The target was MraZ, a bacterial transcriptional regulator. The binding site lay mostly on helical parts of the protein, bordered by strands and loops, and mixed hydrophobic side chains with acidic ones.

Target sequence: MASFKGTYVHQLDAKARLAFPSRLRAQIPEGGTLTVSAENCLTFYPAVLWSDMERELATLDPLNPDARDTKRQLFGSAEDVTFDKQGRIPIPFHLRDHAGLTKEVVVMGVGDVIELWDATAWQKRHVRIVADASDIMRRARGGVPHSP

The starting design was a 64-residue minibinder with two helices: VRSRRERLRFFLEHLAAVLRNTKRVRRARMRAAGASEEDIERVSRRDQASIDAVERVLRRVRRR

Folding the sequences together gives this model.
Amino acid sequence: MASFKGTYVHQLDAKARLAFPSRLRAQIPEGGTLTVSAENCLTFYPAVLWSDMERELATLDPLNPDARDTKRQLFGSAEDVTFDKQGRIPIPFHLRDHAGLTKEVVVMGVGDVIELWDATAWQKRHVRIVADASDIMRRARGGVPHSP
Amino acid sequence: VRSRRERLRFFLEHLAAVLRNTKRVRRARMRAAGASEEDIERVSRRDQASIDAVERVLRRVRRR
Repeated sequence: MASFKGTYVHQLDAKARLAFPSRLRAQIPEGGTLTVSAENCLTFYPAVLWSDMERELATLDPLNPDARDTKRQLFGSAEDVTFDKQGRIPIPFHLRDHAGLTKEVVVMGVGDVIELWDATAWQKRHVRIVADASDIMRRARGGVPHSP
Repeated sequence: VRSRRERLRFFLEHLAAVLRNTKRVRRARMRAAGASEEDIERVSRRDQASIDAVERVLRRVRRR
């Protein structure tokens, strides 16, 4: 099982390619699949992990409408990518647009997968996560109640 | 994740979360573009149907 750790900052080049840190790339020499995430970021799945998921989805009844719709949602934005000689992957426009990637990209290991964040969006999310935790602690100590 | 089934379950949970966020963002974009509340709710119901479909598959995967 791949174990991706660490946070790195790299830049998109003029051709919208992004270098992966060598420590992450060494675990996934064949590349993988890039797609949208639950948040406004991208998730990179190692090829082995993506293939395992495809095989499991294939065991679902192919005539079941829910299974077909699920596959449609899952594969509709996904893009296979491979590393070039400099360890870079191309990021297609529709994925860059989804994640708001402009120049600096945070490349972050998250266990089984790698996430790609616009650096500015990552900073805003990090600040918000800390503020939410502070609100929880303040409420526990008798702060003003507010909806989550 | 130890098994392929457990990895699929985790992935489907993330997909459902992606679809919920997409619904929220699309509602906001439509409202900002001046779409009627009727059109927003119609599109939202379609987005919700996709979320519900994934959740029904997820329930089947969890029971197996």

The binder's first helix lay against target residues including Y45, W50, M53 and L74, while its second met the target's D66, D69 and T70. All structures here were predicted, and every verdict on binding was computed from them rather than measured.

Round 1 tried L12N in the binder's first helix, where leucine only grazed the target's T70. Predicted binding was worse than that of the starting design. The variant had no reliable placement on the target. So faint a contact explained little, though asparagine's low helix propensity and polar side chain may both have mattered.

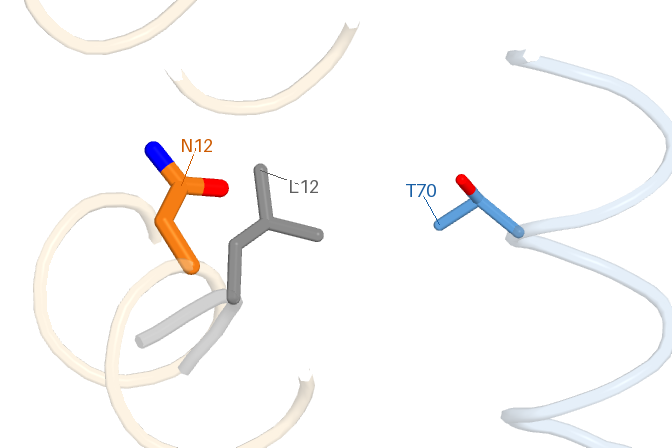
L12N overlaid on the earlier design's pose beside target T70, with the old side chain gray, the new one orange and target residues blue. In every panel, a dashed line is a polar contact in that particular model; the description keeps to bonds found in a majority of the models.

Round 2 combined H14R and R46A. The binder's H14 had just brushed the target's A38, and its R46 had no consistent contact. Predicted binding improved, and both mutations were carried forward. R14 reached lightly toward the target's T43, Y45 and E115, while A46 stayed clear. A long, positive side chain near a glutamate may have helped, as may helix-friendly alanine, but the two were not tested separately.

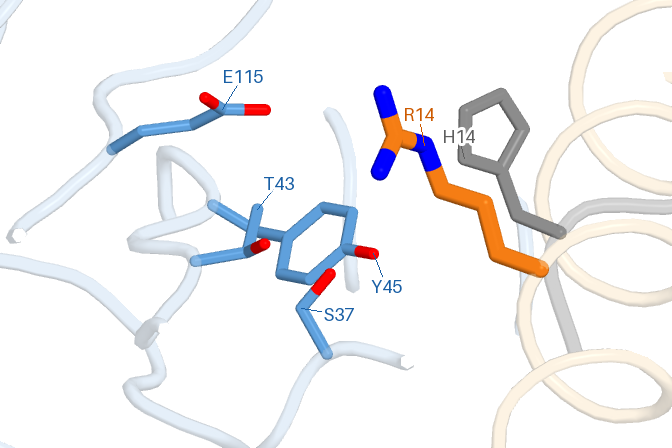
H14R with target S37, T43, Y45 and E115.

Round 3 made L15N, replacing a leucine that rested on the target's Q73 and L74. This binder was a weaker predicted hit than the best design so far. No convincing pose emerged, probably because a short, polar amide was a poor substitute for leucine against the hydrophobic L74.

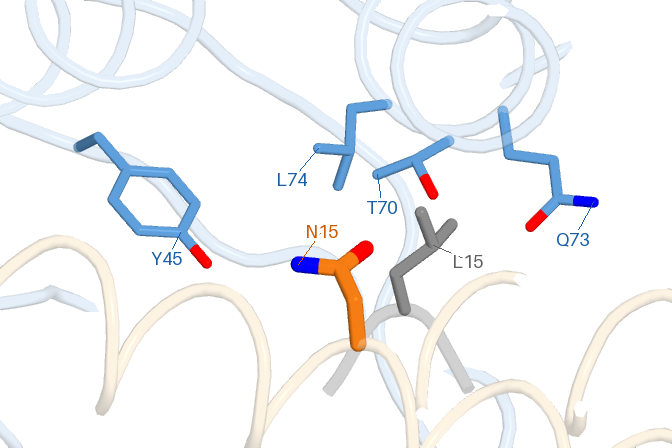
L15N with target Y45, T70, Q73 and L74.

Round 4 paired R4Y with F11L. The binder's R4 lay against the target's E56, and its F11 sat among Y45, L49, W50 and M53. Modelled binding was worse than that of the best design so far, and the placement became uncertain. Losing a positive charge near acidic residues could have been responsible, as could branched leucine fitting poorly where a flat ring had been.

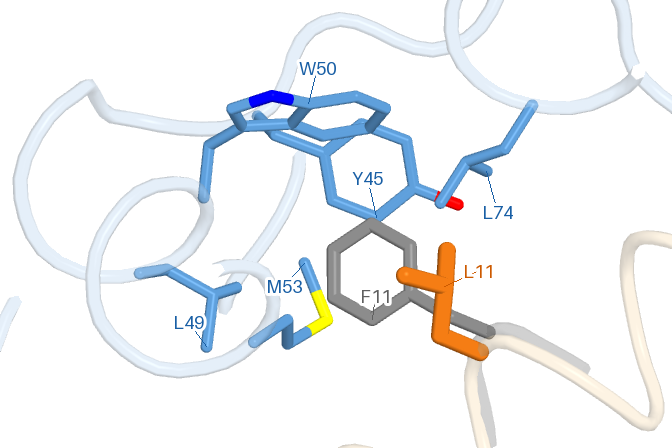
F11L with target Y45, L49, W50, M53 and L74.

Round 5 brought together R4Y, L19S and V57H, whose original side chains met the target's E56, Q73 and D66, respectively. Predicted binding fell sharply, leaving no dependable pose. The variant gave up a charge and two aliphatic side chains across both helices, so the loss could not be assigned to any one mutation.

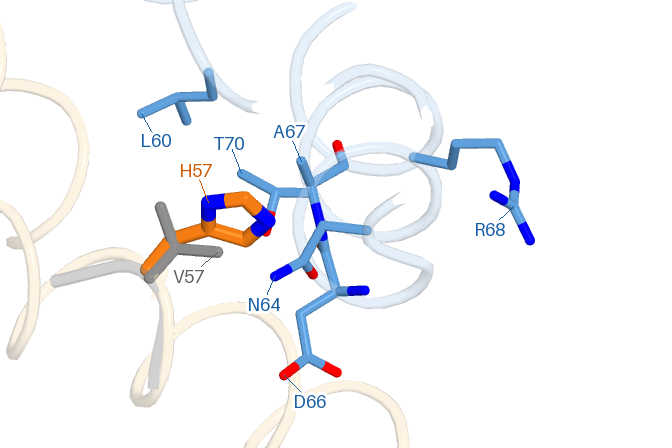
V57H overlaid on the earlier design's pose, with target L60, N64, D66, A67, R68 and T70.

Round 6 tried L15Y, again replacing the leucine against the target's Q73 and L74. The result was a weaker predicted hit than the best design so far, and could not be placed with confidence. Since both small asparagine and bulky tyrosine had lowered the prediction, this spot seemed to suit a nonpolar side chain of about leucine's size.

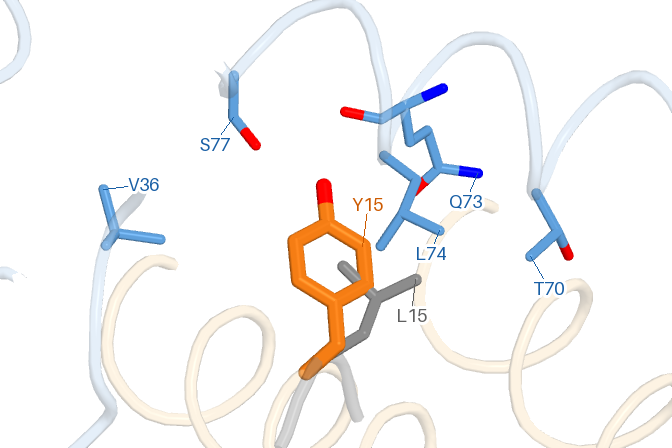
L15Y with target V36, T70, Q73, L74 and S77.

Round 7 combined L8E, V54A and V57I. The binder's L8 had leaned on the target's E56 and L57, its V54 on T70, and its V57 on D66. Computed binding was far worse than that of the best design so far, with no settled pose. Glutamate beside the target's E56 was a plausible cause, since it put like charges together and removed hydrophobic packing, but the valine replacements may have contributed.

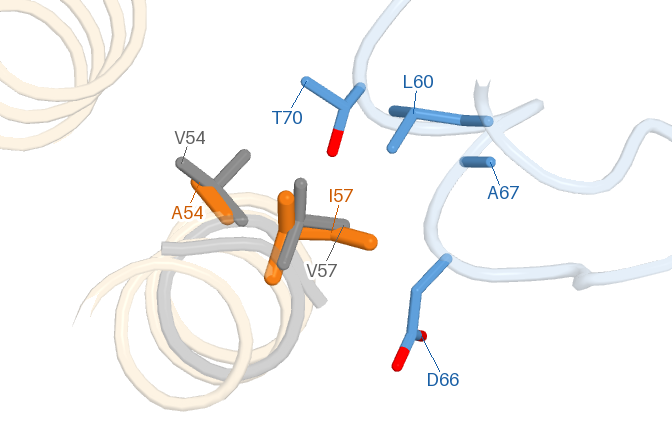
V57I and V54A with target L60, D66, A67 and T70.

Round 8 made A53H in the second helix, where alanine sat against the target's D66. Predicted binding was reduced, and the model found no reliable arrangement for the complex. A rigid, polar ring may have been hard to accommodate there, although this result could not distinguish shape from chemistry.

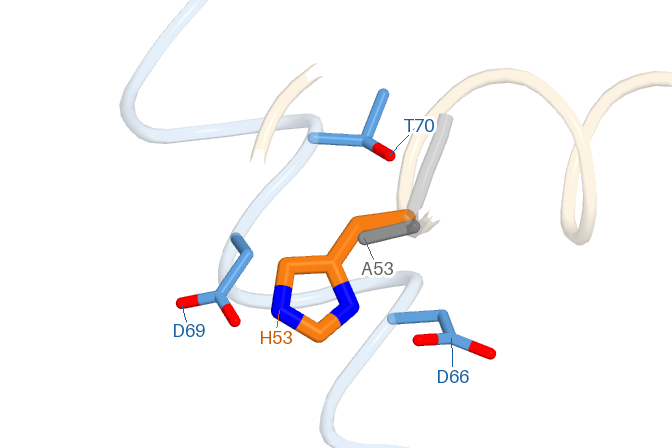
A53H with target D66, D69 and T70.

Round 9 paired S50K with R56K. The binder's S50 had skimmed the target's Q73, and its R56 formed a salt bridge with D66. The variant was a comparable predicted hit to the best design so far and was not kept. K50 packed against Q73, while K56 stayed against D66 without the salt bridge. Either the gain and loss cancelled, or neither mattered much.

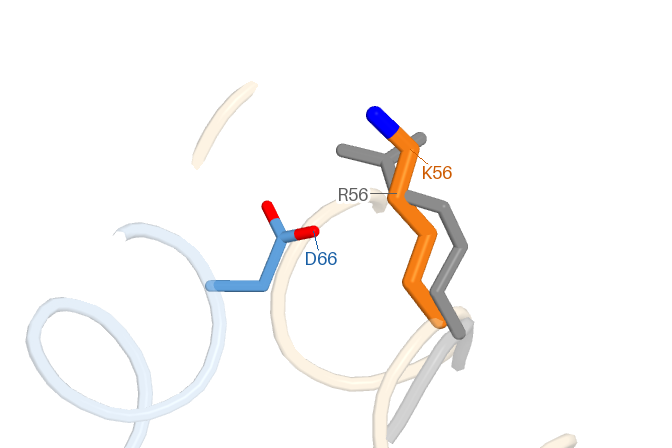
R56K with target D66.

Round 10 tested L8H alone, replacing the leucine that lay on the target's E56 and L57. Predicted binding was far worse than that of the best design so far, and no trustworthy pose remained. This time the loss belonged to position 8 alone, suggesting that leucine supplied hydrophobic packing that a polar ring could not.

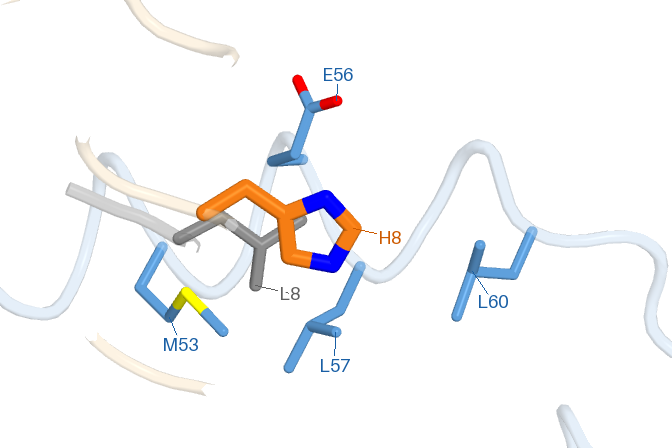
L8H with target M53, E56, L57 and L60.

Round 11 made R7A, removing a binder arginine that formed a salt bridge with the target's D52. Predicted binding improved greatly, and the mutation was carried forward. A7 packed against D52 and M53. The binder's V1 gained contact with the target's L49, and its F10 with Y45 and L49, while its N21 lost a hydrogen bond to the target's N40. The small side chain probably let the helix settle onto the hydrophobic surface, which was apparently worth more than the salt bridge.

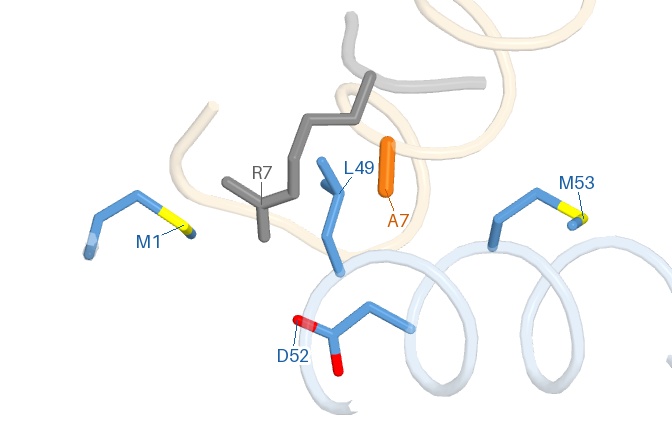
R7A with target M1, L49, D52 and M53.

Round 12 combined L12F, A53I and V57L. The binder's L12 had only grazed the target's T70, while its A53 and V57 both rested on D66. This was a stronger predicted hit than the best design so far, and all three mutations were kept.

The pose shifted. F12 packed on the target's M53 and E56, I53 on L60, D66 and A67, and the binder's L57 on the target's L57 and L60. The binder's R2 gained a salt bridge to the target's D112 and its R4 reached M1, while its V1 left L49 and its A7 left D52 and M53. Larger nonpolar side chains seemed to cover more hydrophobic surface, though none could be credited alone. The result also suggested that histidine's trouble at position 53 had not been size alone.

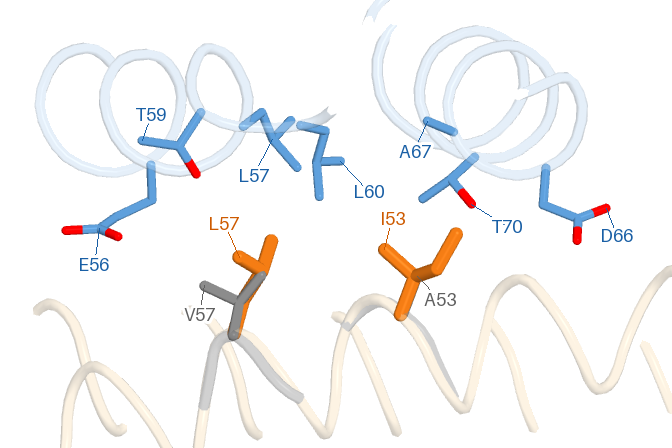
A53I and V57L, with the old binder overlaid on the new pose, beside target E56, L57, T59, L60, D66, A67 and T70.

Round 13 made L8K, N21Y and V54E. The binder's L8 now lay on the target's D52 and M53, its N21 hydrogen-bonded to the backbone of A38, and its V54 lightly touched T70 and L74. Modelled binding was far worse than that of the best design so far, with no credible placement. The loss fitted the earlier polar replacements of L8, but removing the N21 amide or putting a charge near L74 could also have hurt.

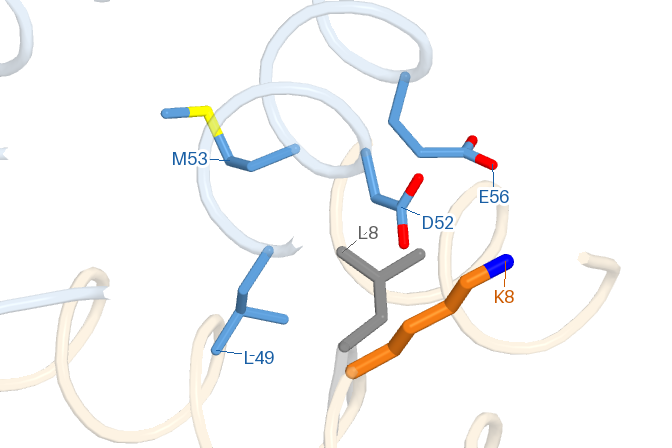
L8K overlaid on the earlier design's pose, with target L49, D52, M53 and E56.

Round 14 combined R4E, R14T and L57I. The binder's R4 touched the target's M1 and formed a salt bridge with D52, despite lying near the positive R55. Its R14 packed on Y45 and V113, and its L57 on the target's L57 and L60. Predicted binding dropped steeply, and the pose became unreliable. Glutamate could have repelled D52, while threonine and isoleucine, both branched near the backbone, may have lacked the reach or shape of the residues they replaced. These effects were not separable.

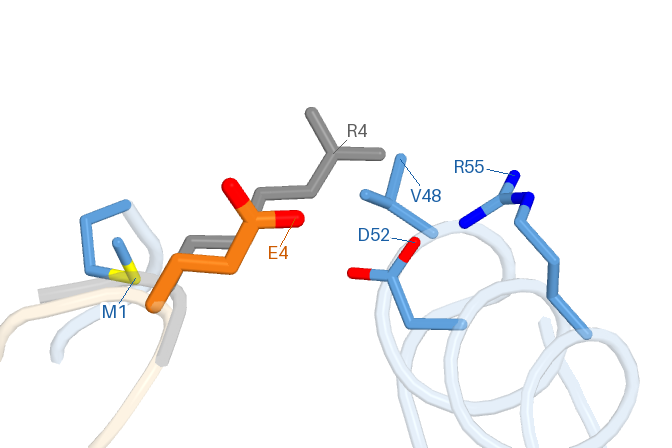
R4E with target M1, V48, D52 and R55.

Round 15 tried F11A, removing the ring nestled among the target's Y45, L49, W50 and M53. The variant was a comparable predicted hit to the best design so far, so F11 stayed. A11 kept those contacts except W50, while the binder's F12 gained the target's L57 and its R14 hydrogen-bonded to T43. These neighbours may have compensated. The ring was thus dispensable in this design, a reason not to blame F11L alone for round 4.

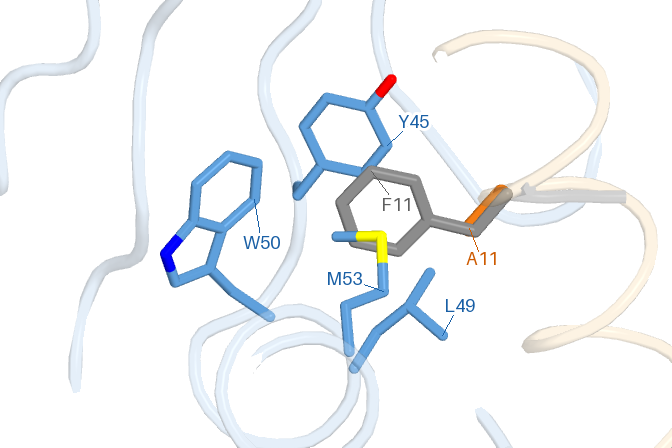
F11A with target Y45, L49, W50 and M53.

Round 16 made D52E in the binder's second helix, at a position with no consistent target contact. Predicted binding was on par with that of the best design so far, and the mutation was not kept. E52 also stayed off the target, although the binder's R60 picked up contact with the target's T59. Keeping the same charge away from the interface probably changed little.

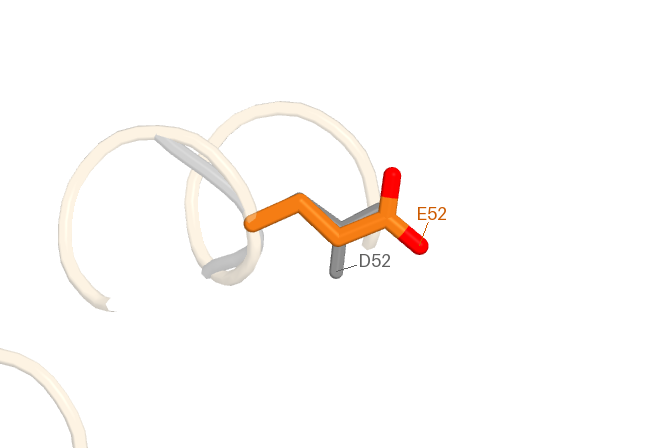
Binder mutation D52E, with no target residue close enough to be drawn.

Round 17 tried I40V, another second-helix position without steady contact. Predicted binding was essentially unchanged, and I40 was retained. Valine made no lasting contact either, and trimming a methyl group away from the target apparently mattered little.

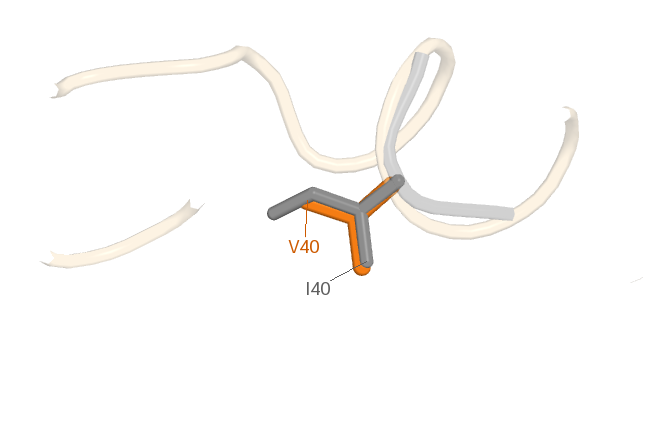
Binder mutation I40V, with no target residue close enough to be drawn.

The best design overall came from round 12 and carried R7A, L12F, H14R, R46A, A53I and V57L. It had a confidently modelled interface and far better predicted binding than the start.

Final sequence: VRSRREALRFFFERLAAVLRNTKRVRRARMRAAGASEEDIERVSRADQASIDIVERLLRRVRRR

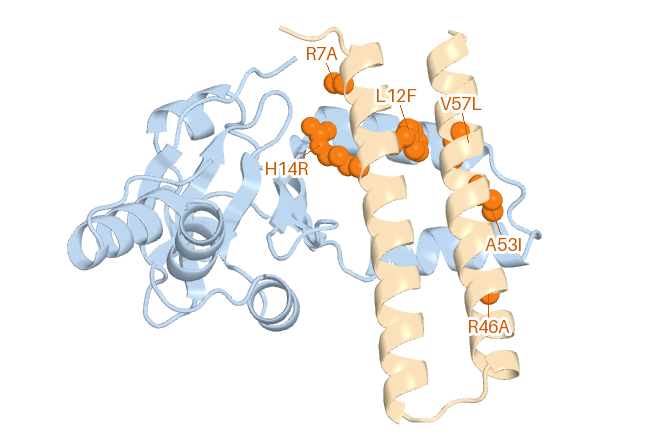
The whole final complex, with the target pale blue, the binder pale orange and side chains that differ from the start as orange spheres.

For this target, the predictions favored a largely hydrophobic binding face. The clearest preferences were for leucine at binder position 8, against the target's M53, leucine at 15, against M53 and L74, and small alanine rather than arginine at 7. Binder F12, I53 and L57 were favored as a group, covering the target's M53, L57, L60 and A67. Position 11 faced the target's Y45 patch but accepted either phenylalanine or alanine in that background.

Around this core, the best model placed binder R2 and R4 at the target's D112 and D52, R60 and R64 at E56, R14 on Y45 and V113, and N21 at the backbone of A38, although none was tested alone. The predictions argued against polar replacements at binder positions 8, 12, 15 and 53 and, less directly, against acidic residues facing the target's D52 and E56. They also gave reason not to protect every salt bridge, since trading one for apparently closer packing brought the largest predicted gain.